Scientist: This site on a rosid SWIM-type domain-containing protein sets greasy leucine and phenylalanine side chains beside strands and loops rich in serine, threonine and asparagine. A nanobody has to cover the first kind without stranding the polar groups of the second.

The target sequence is MESVASNSTSPDHRHRHRRFGLTQPVSDRIARALRHQLLLLHRSDSLFFVLGATANVYTVNLSSNPSCTCPDRVTPCKHILFVFMRVLGVSPDDKCLRRRTLRPCQLSRLLSTPTLPEAMAGATLRERFHQLFFPSKE

The starting nanobody is QVQLQESGGGLVQPGGSLRLSCAASGSIPGFILVGWYRQVPGKERELVATINSDGSTNFADSARGRFTISRGNAKNTVYLQMNNLKPEDTAVYYCWSQAGVRSLLPTWGQGTQVTVSS

Modelled complex:
């Protein structure tokens, strides 16, 4: 399910002295979040479990400072952007995609937004993740 | 491989307080994301509270205003302080963590029982 993560692609360009006077790095990450085969496995309130393109599972926590367990050091990463746009339906033009933090009202509204079905993994895969995520002994 | 151990559960009267602890052992890059879940028999586990590495927190509606979550400094411990407990808070509480950047599955503790009863 998740043991072969060697092909994880990271937009880690920090040491190449890239000078970003524009939103170019976020624009690139937005494009990847729209194109890549990312799927939602499960949602628990503010936690979103995202199946990445390399079959790893990354957890996005939609807090006032959204975070992700992926190795990408640039935030928001493509997994956070996937949650905003494809799971919660936020427009690619929305300014919240370019901010590091969310205001309390924005956060509350996003957390109350229903999951778009198109972002969800198939039922079989969601059931398998649920069985692995929740131990059968309780 | 990370192991999580909860402690602090018990029997308490309505209106009382309990403090749950979640301690991590084994080789840990640190708690990046920690959550507390609870489970009532016959139901699925539900999220109660989360804390990120930067200290920001979220709470389920049922816990907001009554519970707080905090991290111990470098001791790899997370606490859930539960105040003004109600009978509907009775459940097994599980610590959960997606520890490390290369963890493929979350790590669960074994659970600690909280019973709120007169």

Colleague: All structures and binding outcomes here are computed predictions, not measurements. Numbering runs sequentially along each chain, without an antibody scheme.

Scientist: Describe how a variant with N to T at position 52 and L to T at position 104 binds compared with the starting design.

Colleague: It is predicted to bind more weakly. In the starting binder, N52 in CDR2 hydrogen-bonds to the target's N61, S63 and S67, while L104 in CDR3 rests against the target's N56. Threonine may be too short for either job, but the variant has no reliable pose to show this. The start remains the working design.

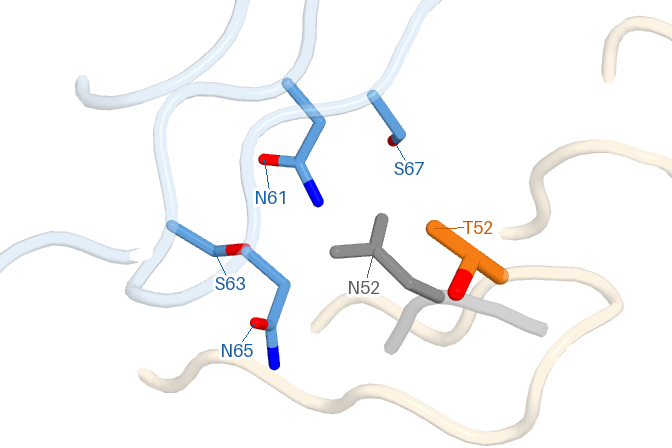
N to T at binder position 52 near target N61, S63, N65 and S67, with the old side chain gray, the new one orange and target residues blue. Throughout, dashed lines are the polar contacts of just the one model drawn; only those that persist from model to model count as bonds in the text.

Scientist: Tell me whether D to R at position 54, with L to Y at position 104, affects binding.

Colleague: It seems to: predicted binding weakens sharply. The binder's D54, in CDR2, hydrogen-bonds to the target's N65, and arginine reverses its charge and lengthens it. Tyrosine adds a bulky ring at 104. With no dependable model of the complex, I can't separate their effects.

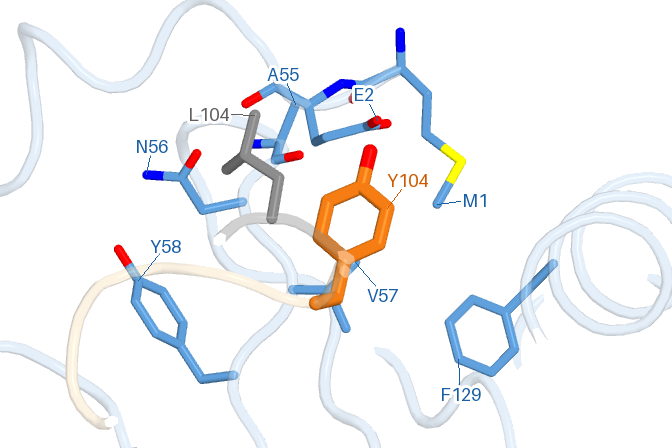
L to Y at binder position 104, overlaid on the earlier pose near target N56, V57 and F129.

Scientist: Predict which way N to D at position 58 shifts affinity.

Colleague: Downward; affinity likely drops a long way. The binder's N58, in CDR2, lies against the target's S46 and S63 and hydrogen-bonds to S46 and the L62 backbone. The variant finds no convincing pose. Aspartate has nearly the same shape, so I suspect that partly burying its charge is costly.

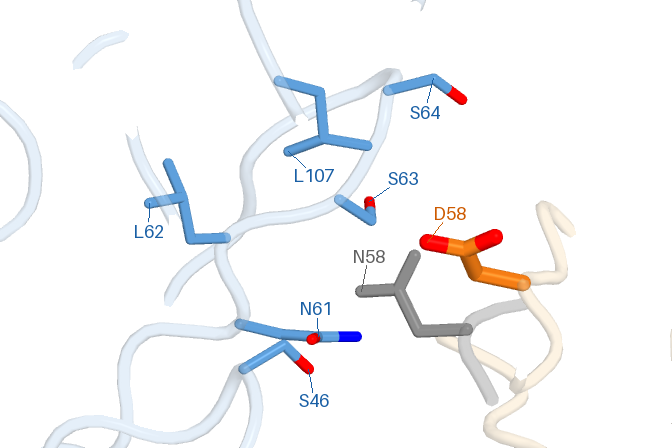
N to D at binder position 58 near target S46, L62 and S63.

Scientist: I'm thinking about S to N at position 56. Is it worth it?

Colleague: Probably not; binding is predicted to fall. This CDR2 residue trades its hydrogen bond to the target's S63 for packing against N65. The binder's V101 gains contact with target C70, but its N52 loses bonds to target N61 and S63, and its L33 leaves target L47. The cost seems to spread through the neighbors.

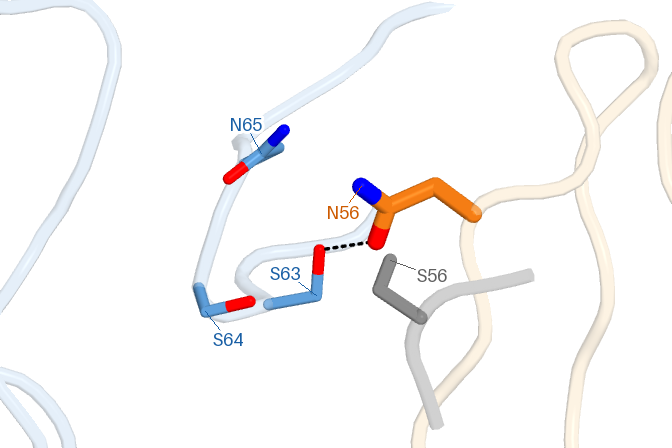
S to N at binder position 56 near target S63, S64 and N65.

Scientist: How does a variant with T to E at position 50 and L to Y at position 105 compare?

Colleague: It is predicted to bind far more weakly, with no trustworthy pose. The binder's T50, in CDR2, sits against the target's L47, and its L105, in CDR3, against the target's L132. Putting a charge beside one leucine or a larger ring beside the other could be responsible.

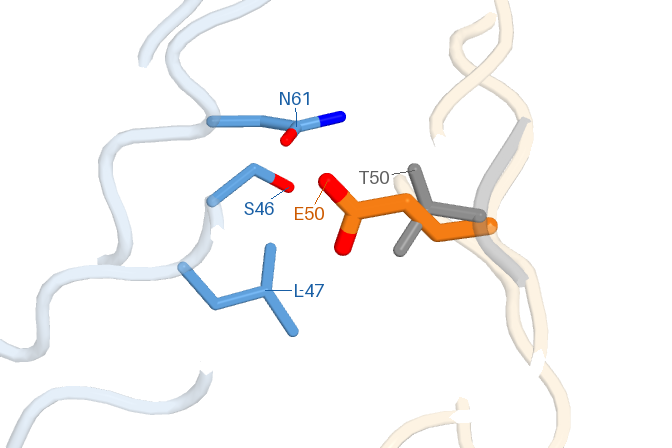
T to E at binder position 50, overlaid on the earlier pose near target S46, L47 and N61.

Scientist: Do L to I at position 33 and S to N at position 103 affect binding?

Colleague: They seem to: predicted binding improves, and this becomes the working design. In CDR1, I33 keeps leucine's contacts with the target's L47, T59 and N61 and also reaches T69. Position 103, in CDR3, only grazes target V57 with either residue. Meanwhile the binder's Q98 loses its hydrogen bond to target T59, and its L104 leaves target N56. Isoleucine's branching may fit the strand surface better, though neither mutation is isolated.

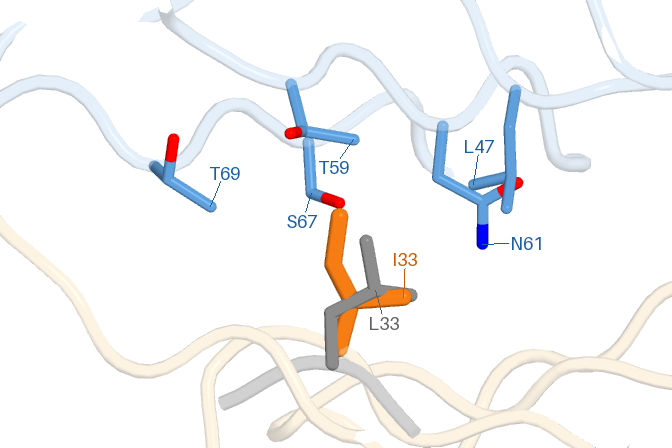
L to I at binder position 33 near target L47, T59, N61 and T69.

Scientist: Which way does affinity move with I to Q at position 33 and N to L at position 58?

Colleague: Downward; a large drop is expected. Glutamine brings a polar amide to the target's L47, while leucine cannot make the hydrogen bond from binder position 58 to the target's L62 backbone, or any other through its side chain. Either mismatch could matter, but no clear pose emerges.

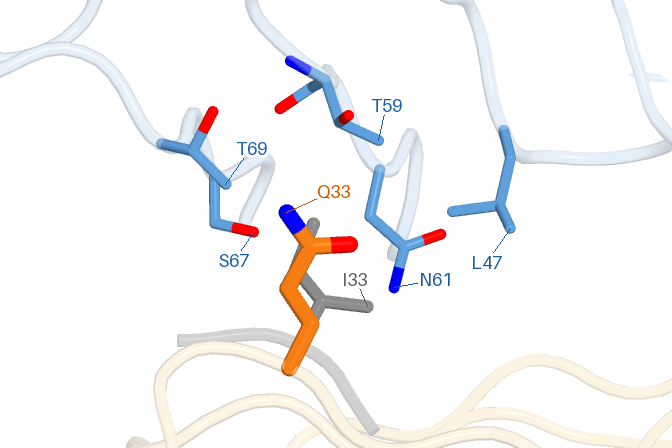
I to Q at binder position 33, overlaid on the earlier pose near target L47, T59 and N61.

Scientist: Is D to S at position 54, with G to Y at position 100, worth it?

Colleague: Probably not; binding is predicted to fall steeply, and the pose is uncertain. Serine may not reach the target's N65 as aspartate does. The binder's G100, in CDR3, only brushes target T69, so the old contacts say little about how tyrosine fits there.

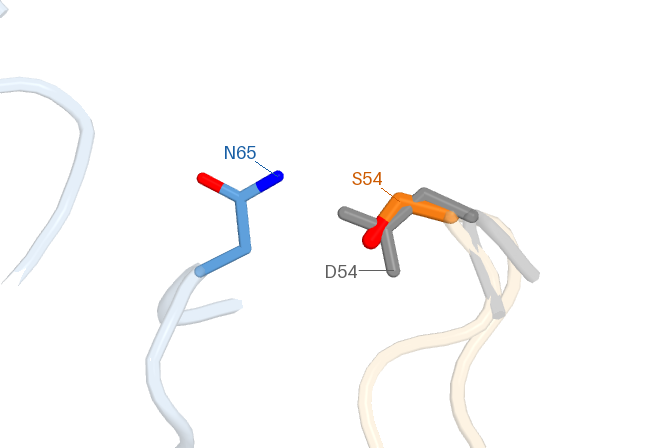
D to S at binder position 54, overlaid on the earlier pose near target N65.

Scientist: Describe binding with G to L at position 100 and P to V at position 106.

Colleague: It is predicted to be much weaker than the working design's. The binder's P106 lies against the target's F133. Replacing both a glycine and a proline could reshape CDR3, although there is no reliable pose to confirm that.

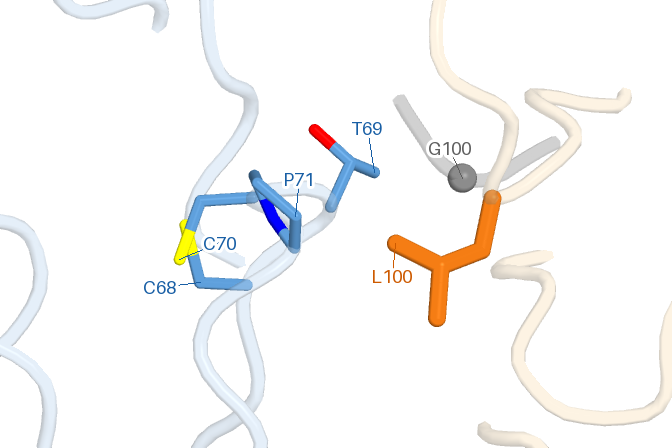
G to L at binder position 100 near target T69, C70 and P71.

Scientist: Tell me whether N to T at position 52 affects binding on its own.

Colleague: It seems to: modelled binding weakens greatly, and no pose is convincing. In the working design, N52 hydrogen-bonds to the target's N61, S63, S67 and the N65 backbone. An amide both donates and accepts at its tip, and threonine's shorter hydroxyl arm probably cannot span that network.

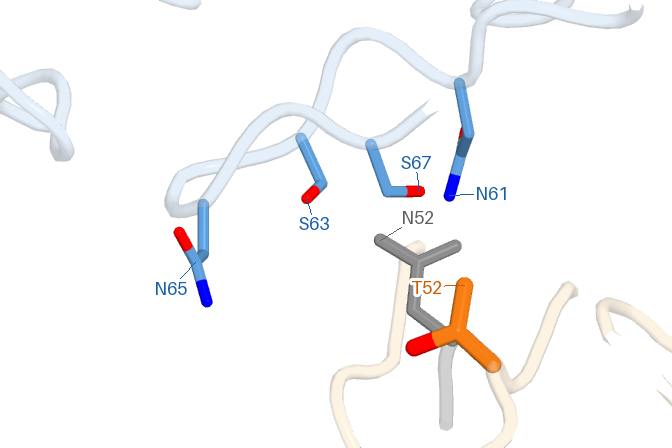
N to T at binder position 52 near target N61, S63, N65 and S67.

Scientist: Predict the direction for I to H at position 33 with S to I at position 56.

Colleague: Downward; affinity likely drops sharply. Histidine puts a polar ring where isoleucine meets the target's L47 and T59, and position 56 loses the hydroxyl that bonds to target S63. Without a settled pose, the cause stays open.

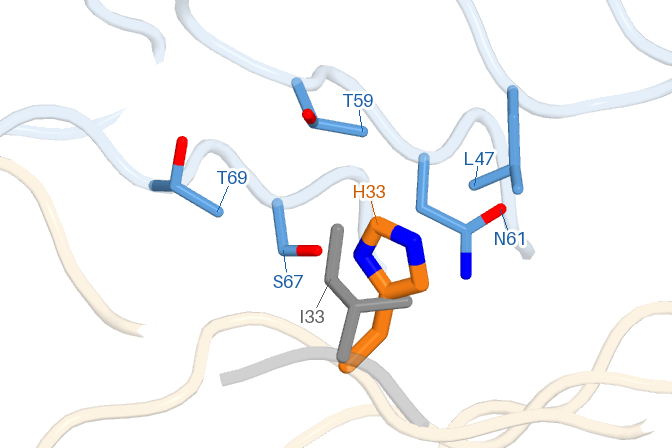
I to H at binder position 33, overlaid on the earlier pose near target L47, T59 and N61.

Scientist: I'm thinking about G to R at position 100 with L to W at position 104. Is it worth it?

Colleague: Probably, yes. A gain in binding is predicted, making this the working design. Where glycine hardly touched the target, R100 hydrogen-bonds to the C70 backbone and lies against P71. The binder's L104 had no steady partner, but W104 nestles against target V57, F129, L132 and F133, a hydrophobic patch suited to a broad ring. The binder's Q98 also regains its bond to target T59. Both mutations add contacts, so neither earns sole credit.

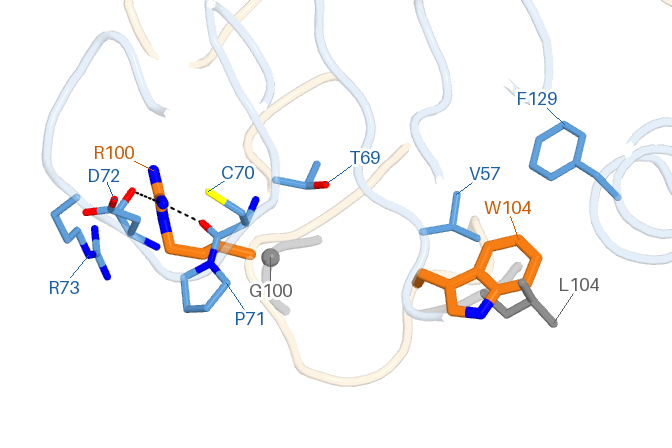
G to R at binder position 100 and L to W at position 104 near target V57, C70, P71 and F129.

Scientist: How does the variant with I to A at position 33 bind?

Colleague: Far more weakly than the working design, by prediction, and without a dependable pose. Isoleucine covers the target's L47, T59 and N61. Alanine's lone methyl probably leaves a gap, suggesting that nonpolar character needs bulk behind it here.

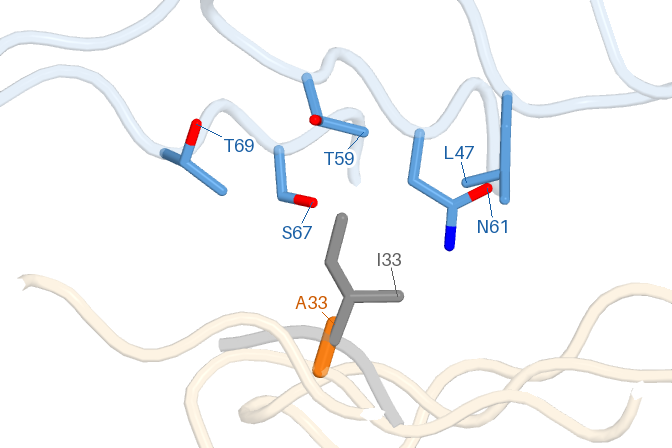
I to A at binder position 33, overlaid on the earlier pose near target L47, T59 and N61.

Scientist: Do N to H at position 52 and V to L at position 101 affect binding?

Colleague: They seem to: predicted binding weakens greatly. The binder's V101, in CDR3, has no steady target contact, while its N52 bonds to target N61 and S63. Histidine's ring may fit that polar cluster poorly, but the pose is unresolved and leucine could contribute.

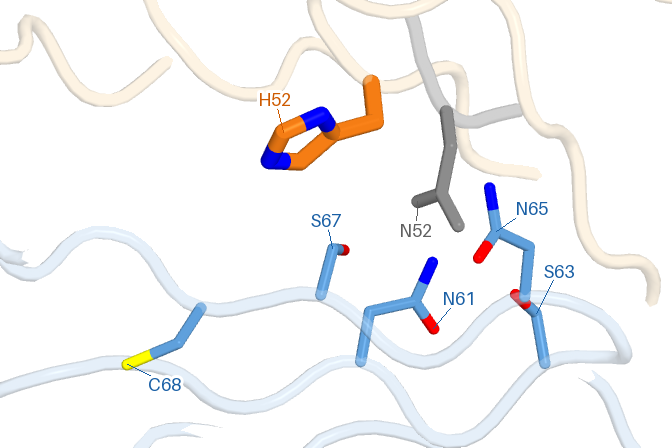
N to H at binder position 52 near target N61, S63 and S67.

Scientist: Predict which way N to T at position 58 shifts affinity.

Colleague: Upward; affinity likely rises, and this becomes the working design. T58 keeps the hydrogen bond to target S46 and the packing against S46 and S63, but gives up the bond to the L62 backbone. The binder's I32 newly touches target T69. A compact, neutral hydroxyl side chain may sit more comfortably, though the contacts don't fully explain the gain.

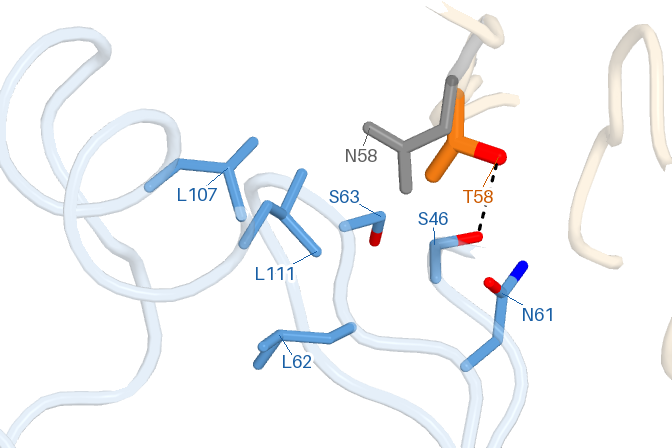
N to T at binder position 58 near target S46, L62 and S63.

Scientist: Is T to P at position 58, with P to Q at position 106, worth it?

Colleague: Probably not; a large loss of binding is predicted, with no credible pose. Proline removes the hydroxyl facing target S46 and constrains the backbone, while glutamine replaces the nonpolar ring against target F133. Either might be responsible.

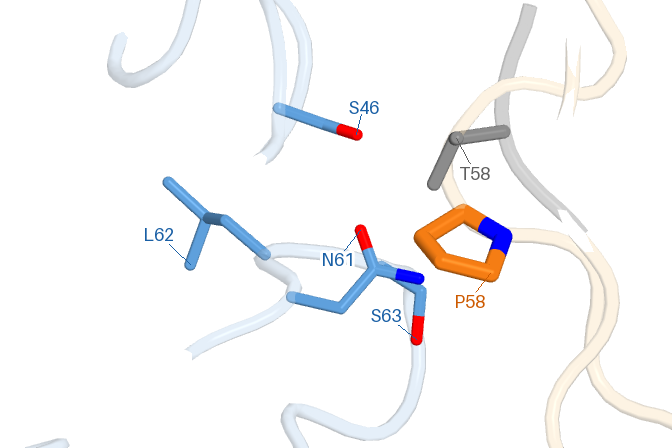
T to P at binder position 58, overlaid on the earlier pose near target S46, L62 and S63.

Scientist: Describe how the variant with S to D at position 56 binds.

Colleague: It is predicted to bind about as the working design does. D56 keeps the bond to target S63, rests against S64 and adds bonds to the S64 and N65 backbone. However, the binder's D54 loses its bond to target N65, so the changes may cancel. The working design keeps serine.

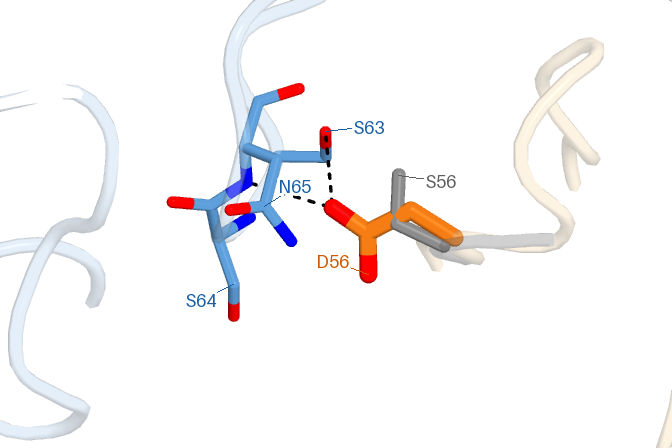
S to D at binder position 56 near target S63, S64 and N65.

Scientist: Tell me whether S to Y at position 56, with W to F at position 96, affects binding.

Colleague: It doesn't appear to; predicted binding is about the same. Y56 exchanges the bond to target S63 for packing against S64 and N65. In CDR3, F96 still touches target L47 but loses tryptophan's reach to F49 and F133. The effects may offset each other, or both be small. Neither mutation is kept.

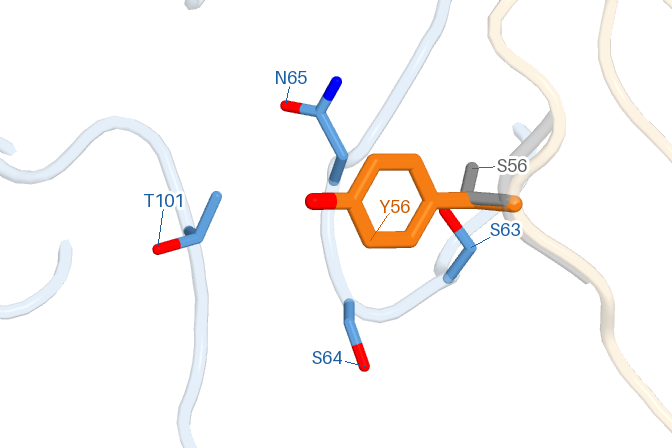
S to Y at binder position 56 near target S63, S64 and N65.

Scientist: Which design is best overall?

Colleague: The one carrying L to I at position 33, N to T at 58, G to R at 100, S to N at 103 and L to W at 104. It is predicted to bind far better than the start, with a confidently modelled interface.

Its sequence is QVQLQESGGGLVQPGGSLRLSCAASGSIPGFIIVGWYRQVPGKERELVATINSDGSTTFADSARGRFTISRGNAKNTVYLQMNNLKPEDTAVYYCWSQARVRNWLPTWGQGTQVTVSS

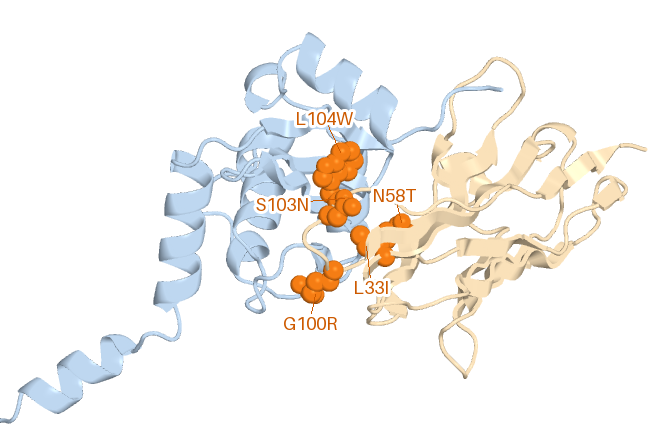
The whole final complex, with the target pale blue, the binder pale orange and side chains that differ from the start as orange spheres.

Scientist: So what does this target want from a binder?

Colleague: The predictions favor broad nonpolar cover of the target's L47 and its F129 to P135 stretch. The binder supplies it through I33, W96, W104, L105 and P106, with framework Y37, R45, L47 and W108, which are never varied. Tryptophan at 104 is favored together with arginine at 100, which reaches the target's C70 backbone.

Against the target's polar S46 and N61 to S67 region, they favor asparagine at binder position 52 and threonine at 58, with D54 retained. Position 56 accepts aspartate, or tyrosine alongside F96, without predicted gain, but asparagine there is disfavored.

The clearest things to avoid are alanine at 33, threonine at 52 and aspartate at 58. Polar residues at 33 and replacements at 50, 54, 105 or 106 also fare poorly, but they appear only in paired mutations, so those warnings are less certain.